Substitutions in a minibinder against Golgi phosphoprotein 3 GPP34

Target, GPP34 from Micromonosporaceae: MTSLSLAEELVLLSYDDSGTATVASPELDYAVAGAVLCDLAVGGQISIDADGRVSADDVPDSGYVPDSGYVPDSDPGRGQGRKLLDRARTRIQAEPGRATRDWVVDLSHGVVDEVLGGLVASGVLRRERDRVLWVLPRTRFAPPDGVEPPAETATRRRLAAAERGAGPVGPRTAALACLLNALDVPDTGAAQPLDAQRHPSAVLGPAAWPIAATTDVVDGYRATVARGVFTATDVATGS

Starting binder, 67 residues: MDNISFEDLNEYLKREGYPFERLEDPDGNLSVVVDAPDPATGEMDTYRLDHYIDDDGNHKYDIYRVR

The site centres on target residues Asp130 to Arg140, where charged side chains flank a hydrophobic run from Val132 to Pro137. It also takes in the loop from Asp16 to Ser25 and a segment near the C-terminus. The binder faces these with a helix, four strands and their loops. All structures and binding effects here come from computer models, not from measurement. Each variant is compared with the parent sequence, meaning the best design up to that point.

1. What happens when binder Ile63, in strand 4, changes to Glu? Result: The variant is predicted to bind worse. Ile63 rests against target Val132 and Arg138. The variant cannot be placed reliably, but a carboxylate is probably a poor replacement for this nonpolar packing, even with an arginine nearby.

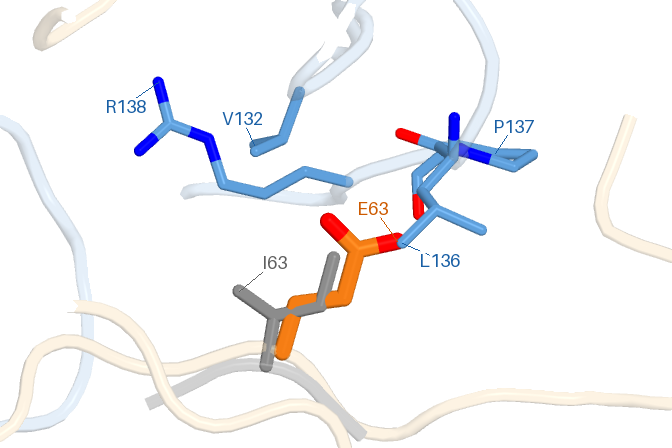
Ile63 (gray) to Glu (orange), overlaid on the parent's pose, with target Val132, Leu136, Pro137 and Arg138 in blue. Dashes in these pictures mark polar contacts in a single prediction; the description keeps to bonds found in a majority of the models.

2. How does the binder fare with Asp25 to Ile in strand 1 and Ala36 to Leu in strand 2? Result: The modelled interface deteriorates. Asp25 only grazes target Gly228 and Val229, while Ala36 sits against Leu133. Leucine may crowd that spot, but the new pose is uncertain and neither substitution is tested alone.

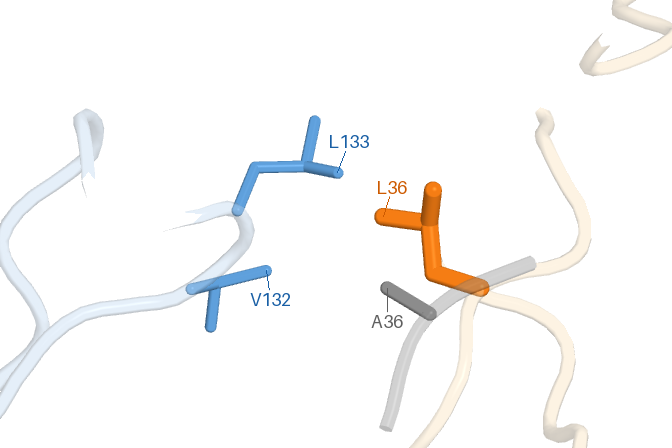
Ala36 to Leu, with target Val132 and Leu133.

3. What follows from reversing a charge in binder strand 4, Arg65 to Glu? Result: The substitution is predicted to be neutral. A salt bridge with target Asp16 gives way to neighbouring like charges. Packing on Thr20 and a backbone hydrogen bond with Ala21 survive, and may matter more than the charge.

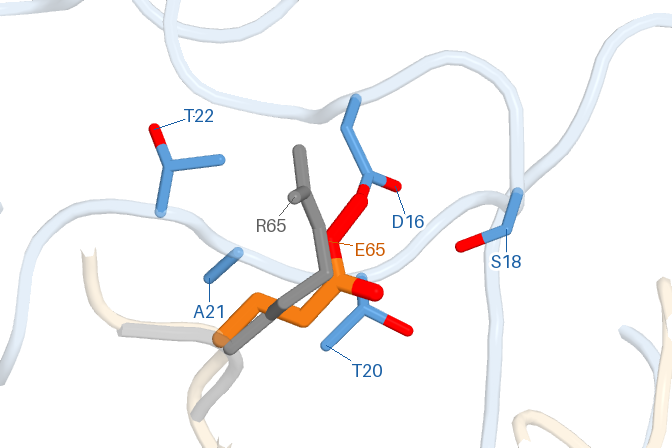
Arg65 to Glu, with target Asp16, Thr20 and Ala21.

4. Does Leu23 to Phe, in binder strand 1, make a difference? Result: Predicted binding stays about the same. Leucine skims target Phe230, and phenylalanine just as lightly meets Val229 and Thr233, suggesting a peripheral position. Binder Tyr64 gains a hydrogen bond to target Ser25 without evident benefit.

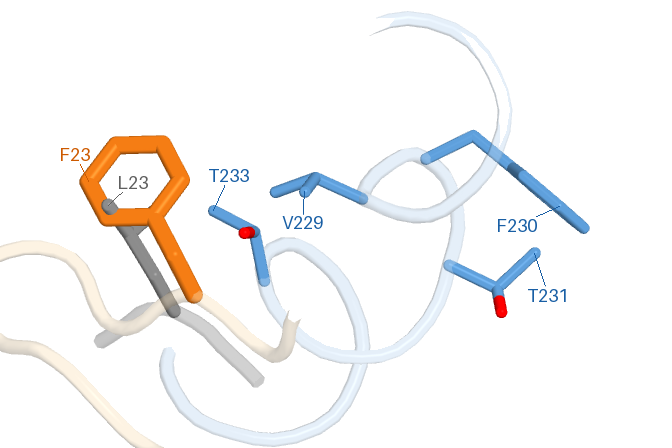
Leu23 to Phe, with target Val229, Phe230 and Thr233.

5. What is the effect of Tyr12 to Val in the binder's helix? Result: It is predicted to diminish binding. Tyr12 hydrogen-bonds to the backbone of target Leu133 and leans on Val135. No dependable pose emerges for the variant, though valine may be too short to keep the packing.

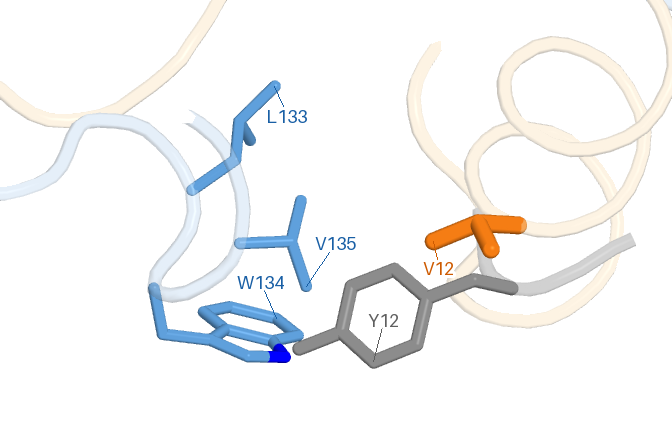
Tyr12 to Val, with target Leu133, Trp134 and Val135.

6. What if binder Tyr12 changes to Ile, together with Tyr18 to Leu in the following loop? Result: The pair is predicted to be roughly neutral, and the parent sequence stays. Both tyrosines contact target Leu133, but their replacements cannot be located with confidence. The outcome hints that Tyr12's hydrogen bond is dispensable, at least in this combination.

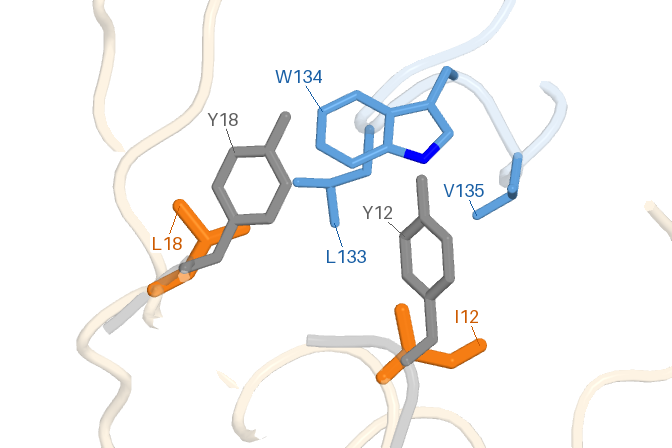
Tyr12 to Ile and Tyr18 to Leu, with target Leu133, Trp134 and Val135.

7. How do Arg22 to Lys and Glu24 to Phe, both in binder strand 1, compare? Result: The modelled interface holds about level. Arg22's salt bridge with target Asp234 and Glu24's faint contact with Gly228 and Val229 vanish, and neither newcomer finds a lasting partner. Binder Ala40 gains packing on target Arg140, which may compensate.

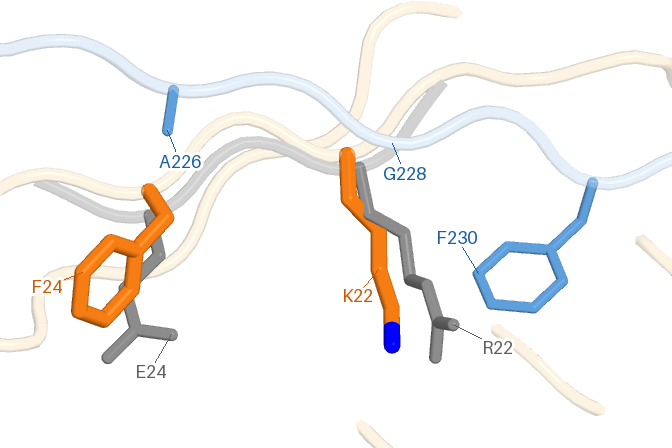
Arg22 to Lys and Glu24 to Phe, with the parent overlaid on the new pose, beside target Ala226, Gly228 and Phe230.

8. What comes of Pro26 to Ala in a binder loop, with Asp45 to Arg in strand 3? Result: The variant is predicted to bind far more tightly and becomes the parent sequence. Pro26 rests on target Gly228, whereas Ala26, which has the amide hydrogen that proline lacks, forms a backbone hydrogen bond with it. Asp45 has no stable partner, but Arg45 makes a salt bridge with target Asp17, as binder Arg65 now does too. Binder Asp38 also no longer lies close to the like charge of target Asp130. Better charge matching and backbone pairing are both plausible causes, and their shares cannot be separated.

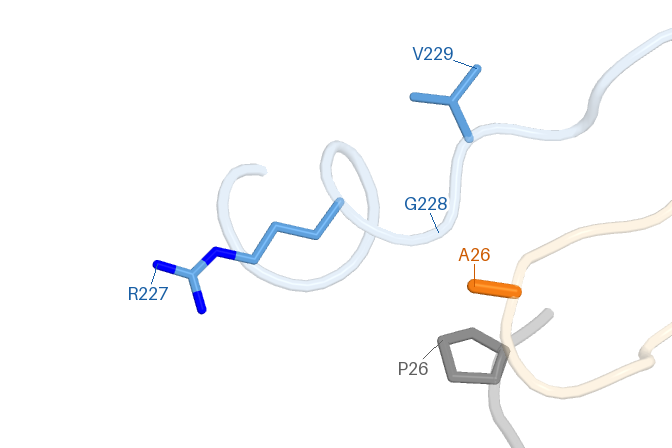
Pro26 to Ala, with target Arg227, Gly228 and Val229.

9. How does the binder respond to Ser31 to Trp in strand 2 and Ile63 to Trp in strand 4? Result: The pair is predicted to be strongly deleterious. Ser31 makes no consistent contact, while Ile63 fits against target Val132 and Arg138. An indole may be too bulky there, but the pose is unresolved and Trp31 could also contribute.

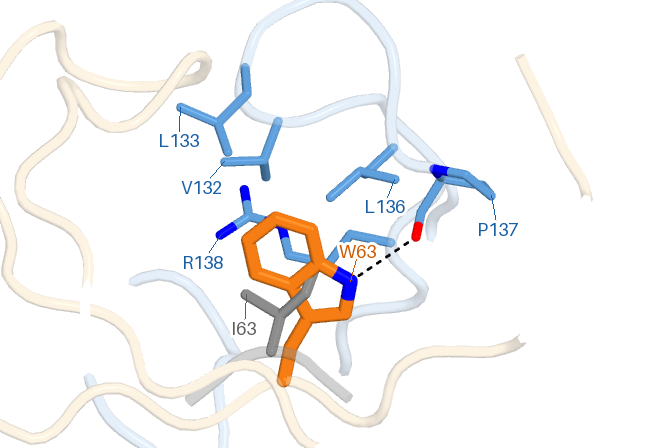
Ile63 to Trp, with target Val132, Leu136 and Arg138.

10. What does Asp27 to Phe do in a binder loop? Result: It is predicted to boost binding and is carried forward. Neither residue touches the target steadily in this comparison, and binder Lys14 loses its packing on target Ala236. The contacts do not explain the gain.

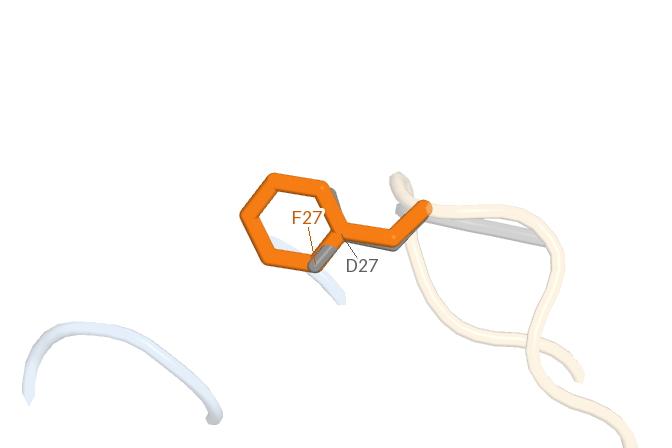
Asp27 to Phe, with no target residue near enough to draw.

11. Does shortening binder Arg65 to Ser, in strand 4, matter? Result: Predicted binding is essentially unchanged, so arginine stays. Serine trades salt bridges with target Asp16 and Asp17 for a hydrogen bond to Asp16, and binder Tyr47 gains one to target Arg138. As with glutamate, the Thr20 packing and Ala21 backbone bond persist, which may explain the tolerance.

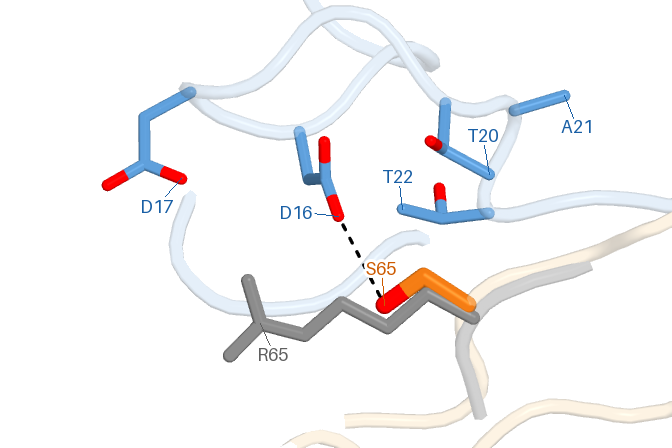
Arg65 to Ser, with target Asp16, Asp17, Thr20 and Ala21.

12. What happens with Val34 to His in binder strand 2? Result: The modelled interface deteriorates sharply. Both residues contact target Leu133, but a larger, polar ring probably suits it poorly and shifts the binder. Although binder Tyr47 gains contact with target Thr20, Pro39 and Ala40 lose target Arg131 and Arg140 respectively, and Arg45 loses its bridge to target Asp17.

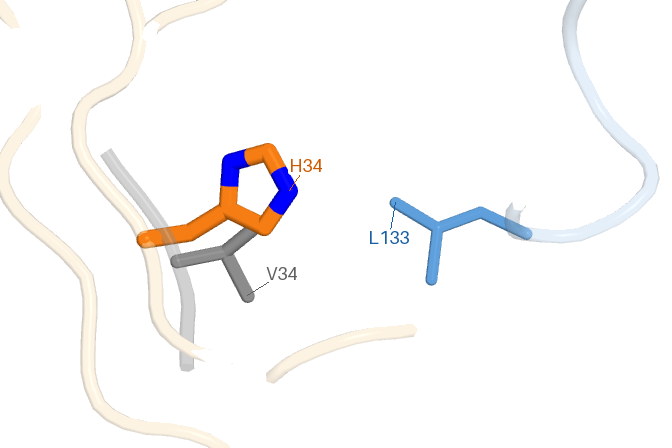
Val34 to His, with target Leu133.

13. How does the binder fare with Asp38 to Asn in strand 2 and Tyr64 to His in strand 4? Result: It is predicted to bind much more weakly. Asn38 keeps the hydrogen bond to target Ser18, but the salt bridge with Arg138 becomes a hydrogen bond. His64, like tyrosine, covers target Ala21, Val23 and Ala24. Binder Arg45 and Arg65 both lose their bridges to target Asp17. Lost charge pairing is a likely cause, though either substitution could be responsible.

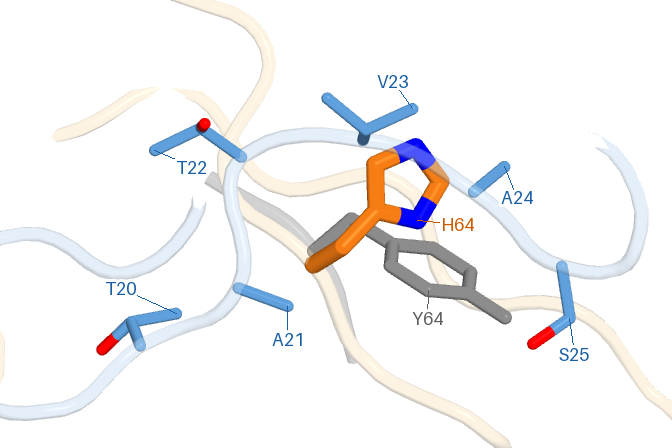
Tyr64 to His, with target Ala21, Val23 and Ala24.

14. What follows from Asp25 to Gly in binder strand 1, with Ile63 to Tyr in strand 4? Result: The variant is predicted to bind far worse. Gly25 gives up a marginal contact with target Val229. Tyr63 keeps isoleucine's partners, adds Leu136 and Pro137, and hydrogen-bonds to the Pro137 backbone, yet binder Pro39 comes away from target Asp130, Arg131 and Val132. The ring may wedge the surfaces apart, or glycine may loosen its strand.

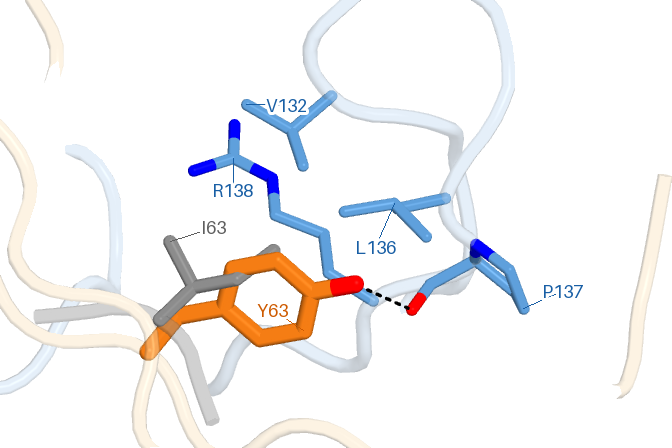
Ile63 to Tyr, with target Val132, Leu136, Pro137 and Arg138.

15. What is the effect of Leu13 to Phe in the binder's helix, with Arg22 to Tyr in strand 1? Result: Together they are predicted to diminish binding greatly. Position 13 still meets target Leu133, while position 22 swaps a glancing contact with Asp234 for others with Phe230, Thr231 and Val235. Binder Pro39 loses target Asp130 and Arg131, and Ala40 loses target Arg140, suggesting that the added bulk displaces this binder loop.

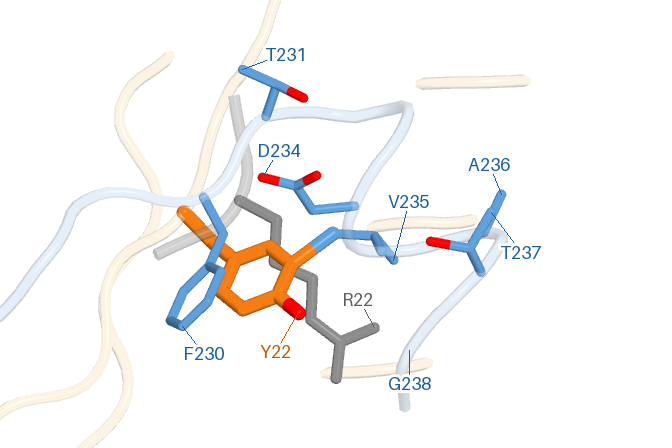
Arg22 to Tyr, with target Phe230, Thr231, Asp234 and Val235.

16. What comes of Leu13 to Ile and Glu16 to Leu, both in the binder's helix? Result: The modelled interface improves, and both are kept. Ile13 preserves the contact with target Leu133, while Leu16 settles on Trp134, where glutamate has no regular partner. Binder Tyr18 and Pro37 also reach Trp134, and Ile63 adds target Leu136. Burying the tryptophan plausibly helps, though neither substitution is isolated.

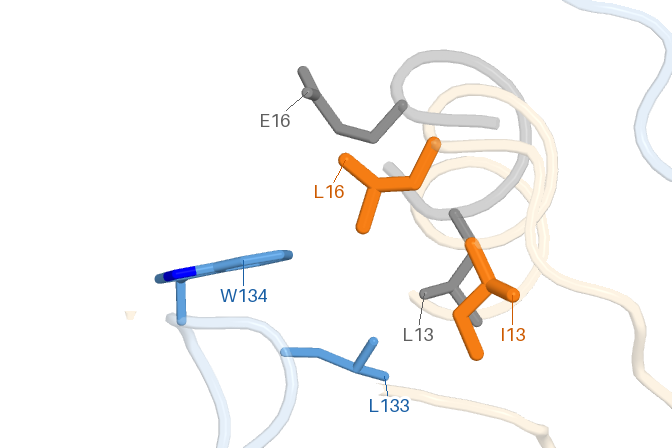
Leu13 to Ile and Glu16 to Leu, with target Leu133 and Trp134.

The best design overall is variant 16: MDNISFEDLNEYIKRLGYPFERLEDAFGNLSVVVDAPDPATGEMRTYRLDHYIDDDGNHKYDIYRVR

It carries Leu13 to Ile, Glu16 to Leu, Pro26 to Ala, Asp27 to Phe and Asp45 to Arg, and is predicted to bind far better than the start. In its confidently modelled interface, binder Ala26 lies against target Val225 rather than bonding to Gly228, and Phe27 contacts target Thr224 and Val225.

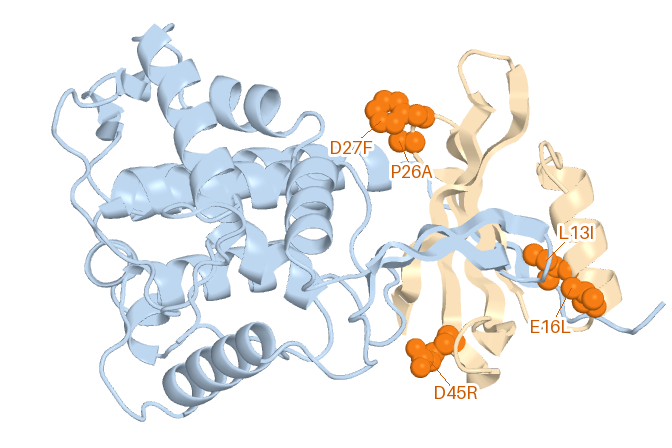
The final complex, with the target pale blue, the binder pale orange and the substituted side chains as orange spheres.

The predictions favor a binder that covers the target's hydrophobic run with closely fitting nonpolar side chains: Ile13, Val34 and Ala36 at target Leu133, Leu16 at Trp134, and Ile63 at Val132 and Leu136. Around this core they favor complementary charges, with binder Asp38 facing target Arg138 and binder Arg45 facing Asp16 and Asp17, along with Ala26 and Phe27 toward the target's C-terminal segment. Several of these preferences rest on paired substitutions. Binder position 65, which bonds through its backbone, tolerates different side chains. The models argue against charge at 63, histidine at 34 and valine at 12 and, less certainly, against aromatic rings at 13 or 63, extra bulk at 36, and replacing Asp38 and Tyr64 together.